The target is NAD(P)H dehydrogenase from Methanobrevibacter.

Target sequence: MKILVTYYSRTQTTEKIAKKIAKELGADLEEIVYSNESKPNYLLAGLDAIRKKSADIKPITKDPSDYDIVIIGTPVWAATMATPILTYLTENKEKFNRVSFISTAGGSSASTIAKMTEIVEKDPIAILTLNKEEIKSNPNSKINEFVNSIKNIV

Starting minibinder: GYEFSPEQRLILAIARGLNGSIPVEDVEREYEAAIRSMAEKTGAKSPEEADARLEAWAREMSDYVAPVMEEADDLSPEEIERRMAEAFRKARQ

Folding the sequences together gives this model.
């Protein structure tokens, strides 16, 4: 089974979680990053998220169609996904076989998960949501449950 | 305390929204209010013109609010509000 973990991270929070999950699954890993021409400051990036405006991203190097499962990780921005992830999902939605989502938020991720599902038009096979309190205190139980649910899909 | 304009309330909502601590409906409501306020202040003739003027204003504010935006994940909603009020006071000087 070939698994890809792809993510965007503004700070290190989503990145640390994505890297841990990729290691435990033996998955390939790709960070989604702004292109140089669309590297906004975070106020403007948040405004674009509200406008549902996609952001230019650097060309991806791992083709999602080569993977049985693509896991997509995003922080929550303005109660939705980060704008680079909006671009990634929109441009690649026809290439996914199965998807899973990881969301990190200060509060709720529910609307973000719903929006990601709407864009890819596929129910995720597993979802990991972690709020700030869980991340600070002990995220490992939820991470382990998520990893095990992915492993059990063989 | 500090009284935020509709445009400043939008910036506050964006900062709180970067860590997901505000409902999407509230962020959308603040955006619509900021658009209306910008249209009234500037005489914009369309929502698109008002939005462009809002963005130009946000660009002027960006350096003042950047520290709060960068730290938003580590701040409570109340701390974000206090820090934003400080930033907007400095921007008026």
């Amino acid at each position: 089974m070939k698994i890809l973990v792809t993510y965007y991270s503004r700070t290190q929070t989503t990145e640390k979680i994505a890297k841990k999950i990729a290691k435990e699954l033996g998955a390939d890993l790709e960070e989604i990053v702004y292109s140089n021409e669309s590297k906004p400051n975070y106020l403007l990036a948040g405004l674009d998220a509200i406008r549902k405006k996609s952001a230019d991203i650097k060309p991806i190097t791992k083709d999602p169609s080569d993977y049985d499962i693509v896991i997509i990780g995003t922080p929550v921005w303005a109660a939705t996904m980060a704008t680079p992830i909006l671009t990634y999902l929109t441009e690649n939605k026809e290439k996914f076989n199965r998807v899973s989502f990881i969301s990190t938020a200060g509060g709720s991720s529910a609307s973000t998960i719903a929006k990601m599902t709407e864009i890819v038009e596929k129910d995720p096979i597993a979802i990991l949501t972690l709020n700030k309190e869980e991340i600070k205190s002990n995220p490992n139980s939820k991470i382990n449950e998520f990893v095990n649910s992915i492993k059990n899909i063989v | 305390g500090y009284e935020f304009s509709p445009e400043q309330r939008l910036i506050l909502a964006i900062a709180r929204g970067l860590n997901g601590s505000i409902p999407v409906e509230d962020v959308e409501r603040e955006y619509e209010a900021a658009i209306r306020s910008m249209a009234e202040k500037t005489g914009a003739k369309s929502p698109e013109e008002a939005d462009a003027r809002l963005e130009a204003w946000a660009r002027e504010m960006s350096d003042y609010v950047a520290p709060v935006m960068e730290e938003a994940d580590d701040l409570s909603p109340e701390e974000i509000e206090r820090r934003m009020a400080e930033a907007f006071r400095k921007a008026r000087q």

All structures and binding outcomes here are computed predictions, and none has been measured by experiment.

## Round 1: G17->V, P23->L

The variant with G17->V and P23->L is predicted to bind far less tightly than the starting design, which remains the parent sequence. G17, in the binder's first helix, makes a backbone hydrogen bond with target A78, while loop residue P23 has no lasting target contact. The variant cannot be placed reliably on the target. A branched side chain may obstruct the close approach that glycine allows, although losing proline could also alter the loop.

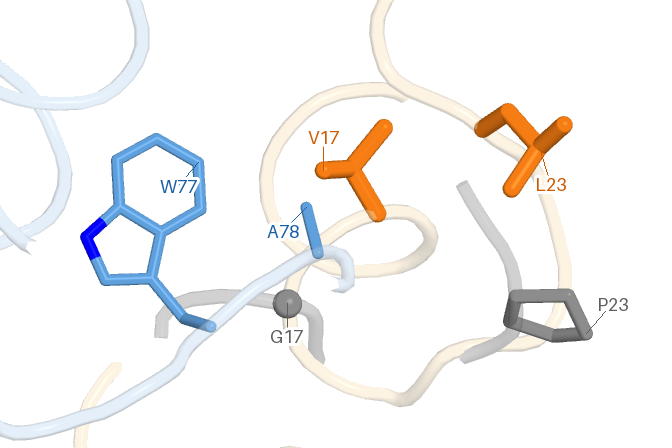
G17->V and P23->L near target W77 and A78, with old side chains gray, new ones orange and target residues blue. Throughout, dashed lines are the polar contacts of just the one model drawn; a bond that most other predictions lack is treated as absent in the text.

## Round 2: V24->A, A58->L, M69->V

Introduced together, V24->A, A58->L and M69->V are a predicted improvement for binding, and the variant becomes the parent sequence. In the binder's third helix, L58 reaches target L47 as well as L43, plausibly filling out a hydrophobic patch. Nearby, V69 keeps target Y42 but gives up methionine's contact with L43 and backbone hydrogen bond to R10. In the second helix, A24 only grazes target A79, against which valine rested. The gain cannot be assigned to any one swap.

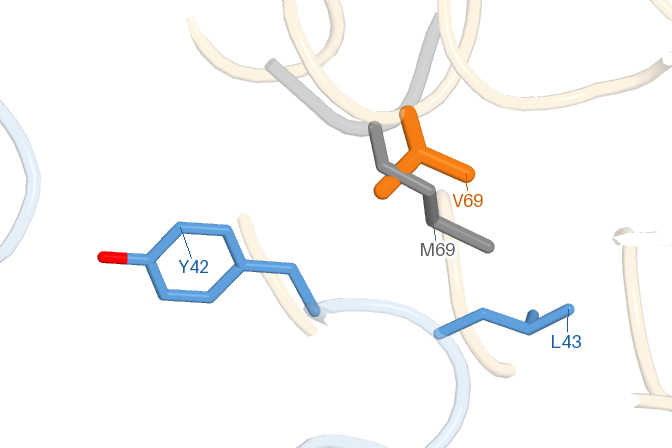
M69->V beside target Y42 and L43.

## Round 3: I14->Y, S62->V, E70->Q

With I14->Y, S62->V and E70->Q, the binder is modelled as much looser than the parent sequence, which stays. I14, in the first helix, fits against target L43, G46, L47 and I50. Tyrosine reaches A78 but loses L47 and I50, and binder N19 and G20 lose their backbone bonds to target G106 and G107. In the third helix, V62 cannot make serine's hydrogen bond to target N41, and Q70 trades a salt bridge with target K39 for contact with Y42.

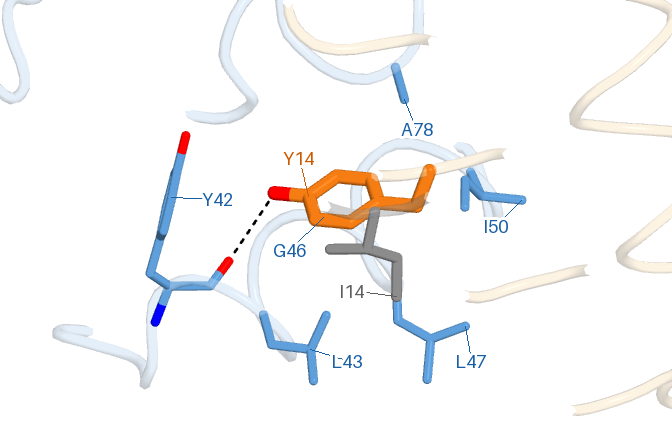
I14->Y among target L43, G46, L47, I50 and A78.

## Round 4: G17->I, V27->W, L58->V

For G17->I, V27->W and L58->V, predicted affinity falls sharply, so the parent sequence is kept. I17 replaces glycine's backbone bond with side-chain contacts to target I50, W77 and A78. W27, in the second helix, meets the same target residues as valine, and V58 exchanges target L47 for L44. Binder N19 and G20 again lose their backbone bonds, suggesting that added bulk pushes this segment away from the target.

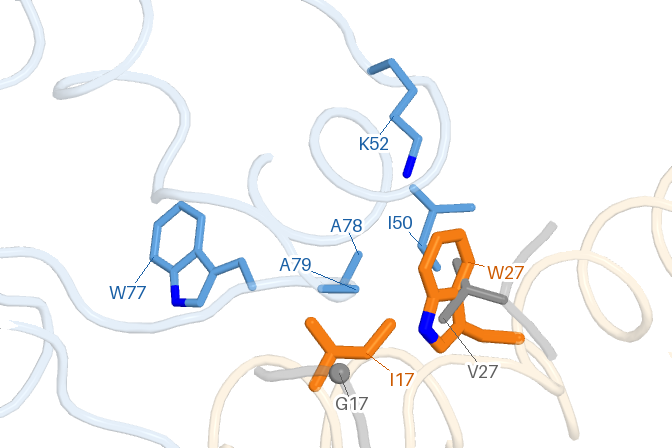
G17->I and V27->W near target I50, W77, A78 and A79.

## Round 5: V27->Y, V65->F

In the prediction, V27->Y and V65->F make the binder inferior to the parent sequence, and both are dropped. Y27 adds target A79 to valine's contacts with I50 and A78, while F65, in the third helix, presses more fully against target L43. Binder E70 loses its salt bridge to target K39. Extra contact is no guarantee of a better fit, and the rings may be too large here.

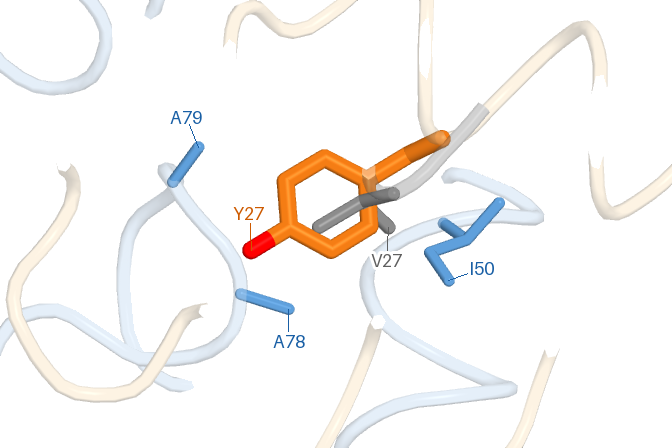
V27->Y beside target I50, A78 and A79.

## Round 6: L18->G, V69->F, D73->E

Predicted binding after L18->G, V69->F and D73->E is weaker, and the parent sequence stands. Glycine removes the first-helix leucine that lies against target Y42 and W77, and the neighboring binder backbone finds new partners in target A79 and G107. F69 adds contact with target L43. Although E73 keeps aspartate's charge, this longer third-helix residue loses the salt bridge to target R10 and the hydrogen bonds to T11 and K132.

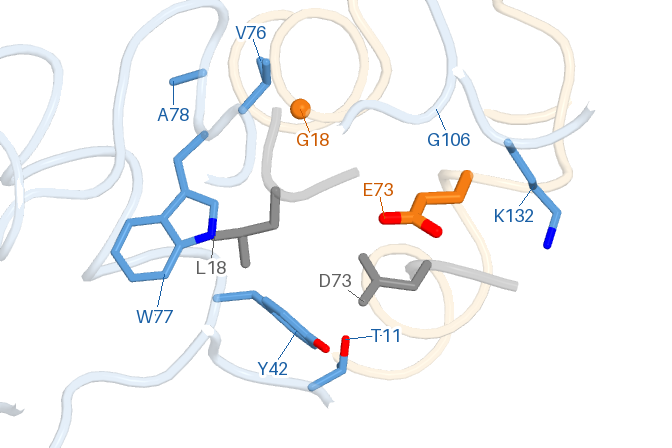
L18->G and D73->E with target T11, Y42, W77 and K132.

## Round 7: L10->M, D74->I

The L10->M, D74->I variant is expected to bind less tightly than the parent sequence and is set aside. L10, in the first helix, brushes target L47 and I50, and D74, in the third, brushes target K132. Neither replacement keeps a lasting contact. Binder E70 and D73 also lose polar links to target K39 and T11, so these peripheral swaps may act indirectly.

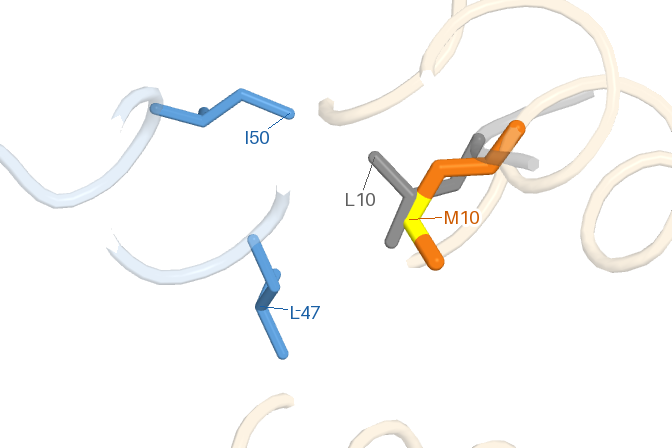
L10->M near target L47 and I50.

## Round 8: L18->I, E70->N

Together, L18->I and E70->N are a predicted setback for binding, leaving the parent sequence unchanged. Isoleucine, which branches closer to the backbone than leucine, keeps target Y42 but loses W77. Neutral N70 gains a backbone hydrogen bond with target R10 in place of the salt bridge to K39. Either loss could contribute.

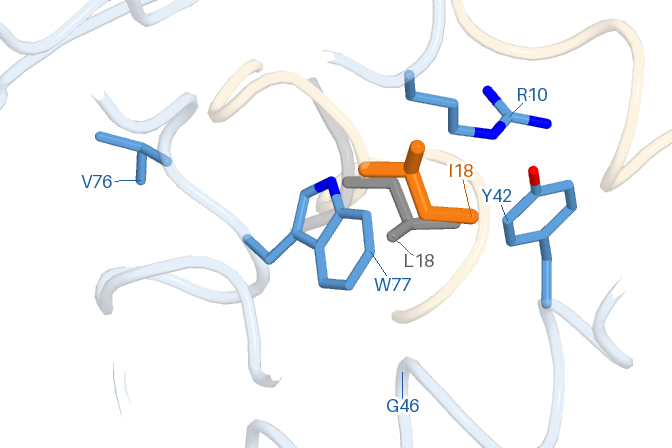
L18->I near target R10, Y42 and W77.

## Round 9: R59->N, V65->W

The swaps R59->N and V65->W give a much looser modelled binder, and neither is kept. In the third helix, the long R59 side chain lies along target L44, which asparagine scarcely reaches. W65 contacts target N41 and L43, yet binder E55 and L58 part from target L47, and binder G20 loses its backbone bond. The large ring may wedge the helix out of position.

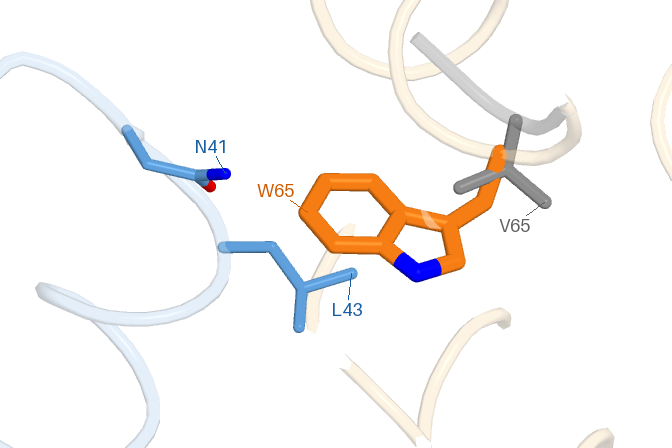
V65->W beside target N41 and L43, with the old binder laid onto the new pose.

## Round 10: L18->S, V65->T

With L18->S and V65->T, predicted affinity increases, and this variant becomes the parent sequence. Serine gives up leucine's contacts with target Y42 and W77 but hydrogen bonds to the backbone of A78. The binder's backbone pairing shifts, so that G17 bonds with target A79, N19 adds G107, and G20 moves to S108. T65, like valine, only skims target L43.

Glycine at position 18 produced part of this shift in a variant that fared worse. Serine may help by combining small size with a hydroxyl, although its effect is not isolated.

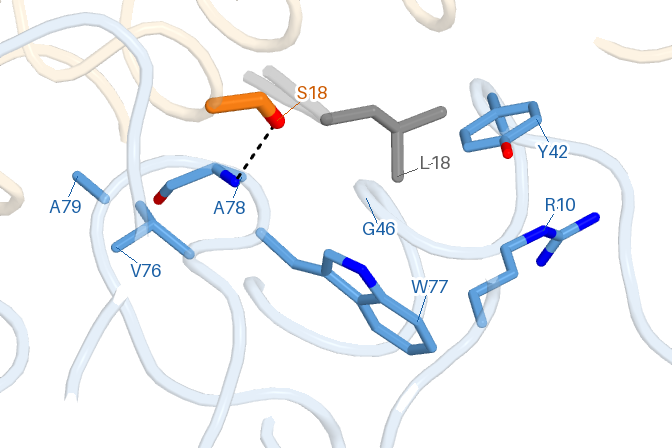
L18->S with target Y42, W77, A78 and A79.

## Round 11: S62->R, E70->L

S62->R and E70->L make the binder far inferior in predicted binding, so the parent sequence is retained. Arginine touches target N41 without serine's hydrogen bond, and L70 loses glutamate's contact with target Y42. Binder A66 and V69 also part from target N41 and L43. As in round 3, a short hydroxyl side chain seems to suit position 62, but both rounds also change E70.

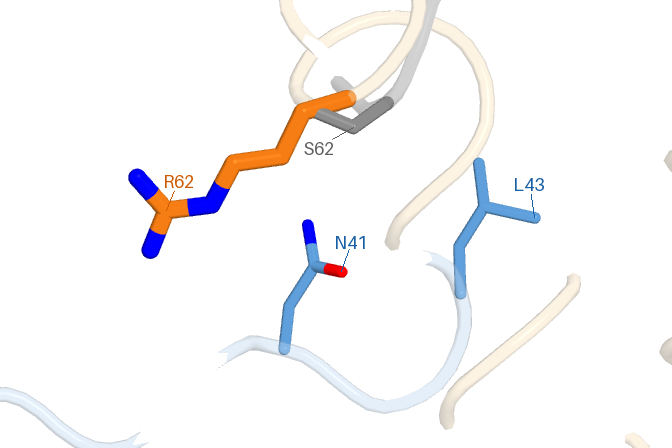
S62->R beside target N41 and L43.

## Round 12: S18->L, D74->Q

Computed binding after S18->L and D74->Q is much weaker, and both swaps are discarded. Leucine returns to target W77 at the cost of serine's hydrogen bond, and binder G17 bonds with target A78 again. Neutral Q74 loses the salt bridge that D74 now makes with target K132. Binder A24 and E28 also lose their links to target S111 and K115, consistent with serine supporting a wider polar network.

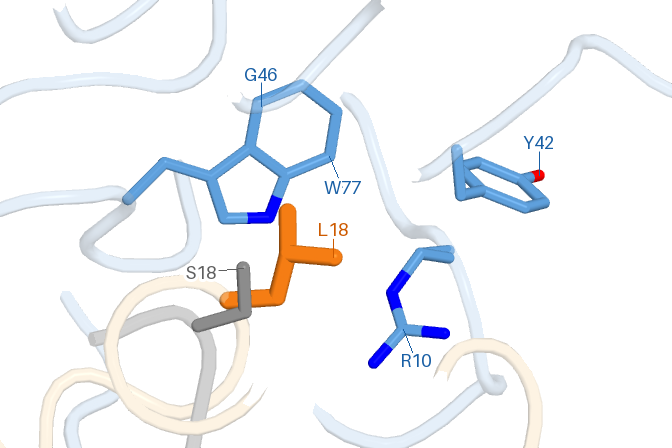
S18->L near target Y42 and W77, with the old binder laid onto the new pose.

## Round 13: A24->V, T65->V

The variant restoring both valines, A24->V and T65->V, is predicted to bind less tightly than the parent sequence, which stays. V24 keeps the backbone hydrogen bond to target S111 and adds contacts with A79 and S111, but binder E28 loses its salt bridge to target K115. Position 65 remains marginal to target L43. Alanine may let the second helix sit better, though T65 could also matter.

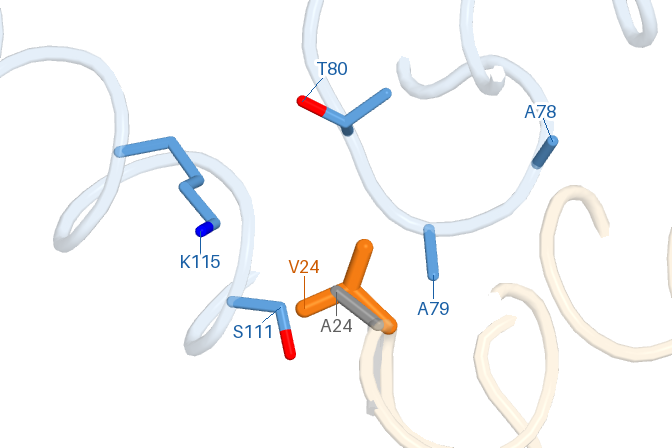
A24->V with target A79, S111 and K115.

## Round 14: E28->S, D74->L

In this binder, E28->S and D74->L are a predicted setback, and neither is carried forward. S28, in the second helix, loses the salt bridge to target K115, while L74 has only a backbone hydrogen bond with target K132 in place of its charge pairing. Binder D73 also leaves target G106. Both lysines plausibly prefer acidic partners.

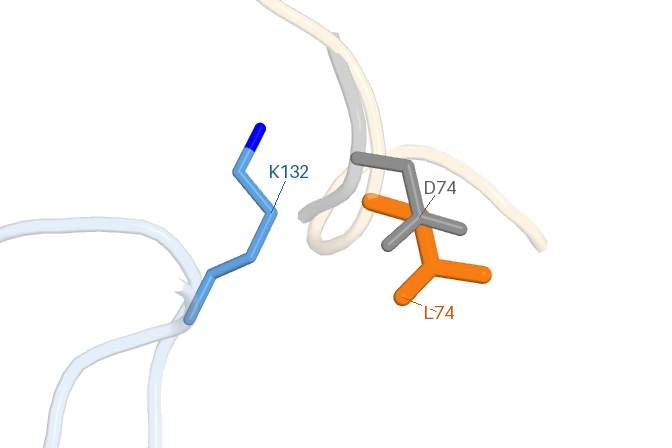
D74->L beside target K132.

## Round 15: I14->R, R59->H

With I14->R and R59->H, the binder is predicted to be far looser than the parent sequence, which is kept. No reliable complex emerges, so the new contacts are unknown. Arginine would bring a charge to the nonpolar surface of target L43, G46 and I50, a likely penalty. Histidine may also fail to replace arginine against target L44.

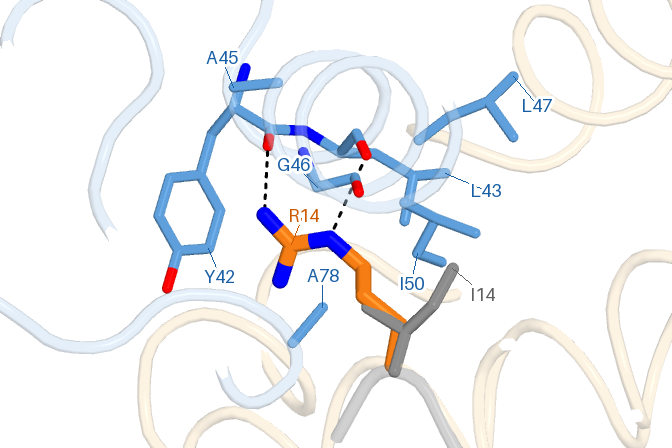
I14->R among target L43, G46, L47 and I50.

## Round 16: V69->A, E70->Y

For V69->A and E70->Y, computed affinity decreases, and the parent sequence holds. Alanine keeps target Y42 but no longer reaches L43, as valine does in the parent sequence. Y70 loses Y42 and merely grazes target R10. With binder A66 and D73 also losing links to target N41 and G106, this stretch of the third helix appears less well seated.

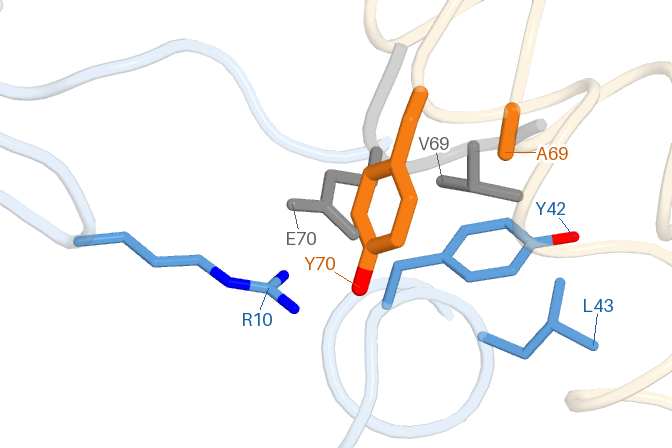
V69->A and E70->Y near target R10, Y42 and L43.

## Round 17: W57->Y, A72->V

W57->Y and A72->V make the binder superior in predicted binding, and the variant becomes the parent sequence. Neither third-helix position has a lasting target contact before or after. Binder S18 gains contact with target W77, while binder E55, A66 and E70 each lose some contact. These changes do not explain the improvement, which might come from packing within the binder.

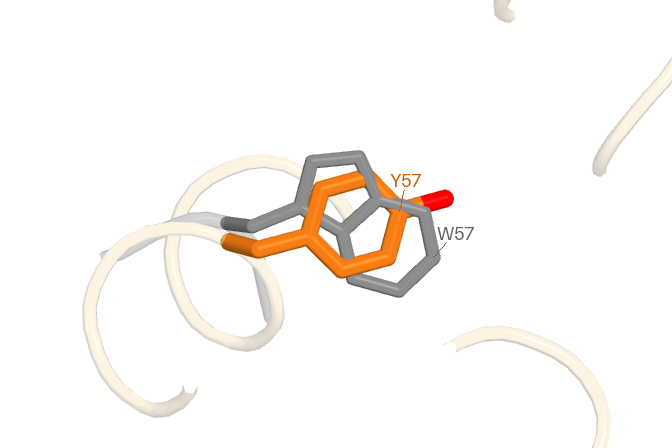
W57->Y, with no target residue close enough to be drawn.

## Round 18: I14->V, Y31->R

Predicted binding after I14->V and Y31->R is much weaker, so the parent sequence remains. The shorter V14 keeps target L43 but loses G46 and I50. In the second helix, Y31 covers target L47 and I50, whereas arginine abandons both and sits near the positive charge of target R51. Lost hydrophobic contact and charge repulsion probably both contribute.

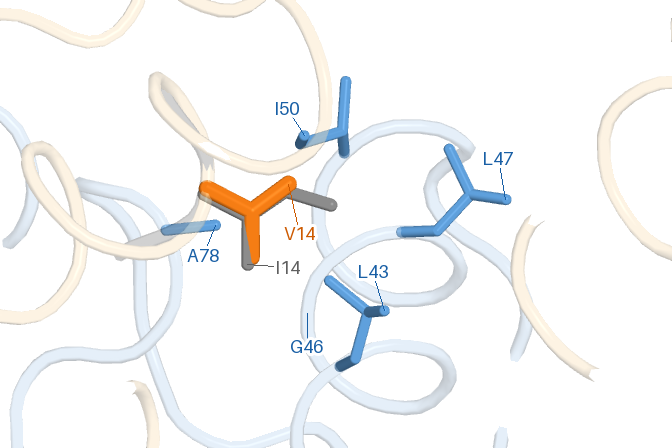
I14->V among target L43, G46, L47 and I50.

## The resulting design

The best design comes from round 17 and carries L18->S, V24->A, W57->Y, A58->L, V65->T, M69->V and A72->V. It is predicted to bind far better than the starting design, with a confidently modelled interface.

Final sequence: GYEFSPEQRLILAIARGSNGSIPAEDVEREYEAAIRSMAEKTGAKSPEEADARLEAYLREMSDYTAPVVEEVDDLSPEEIERRMAEAFRKARQ

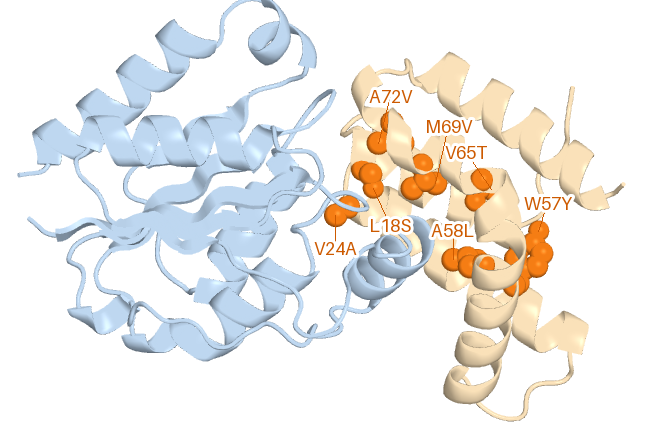
The final complex, with the target pale blue, the binder pale orange and side chains that differ from the start as orange spheres.

## What the target wants

Because the swaps come in groups, preferences at single positions are inferences. The predictions favor closely fitted hydrophobic side chains over the target helix bearing Y42, L43, L47 and I50. Binder I11, I14, V27, Y31, L58 and V69 supply them, with R59 lying along target L44. Variants with a smaller, aromatic or charged residue at binder position 14 all fare much worse.

Against the target loops at A78–A79 and G106–S108, the predictions favor close backbone pairing by binder residues 17–20, with glycine at 17, a small hydrogen-bonding serine at 18 and alanine nearby at 24. Around the edge, they favor binder S62 for target N41, E70 and D73 near target R10 and G106, and acids facing positive charges: binder E28 for target K115, and binder D51 and E55 for target R51. Keeping D74 near target K132 also appears helpful.

The changes to avoid, on these predictions, are bulk at binder position 17, large rings at 27 or 65, positive charge at 14 or 31, and the loss of polar partners around the edge.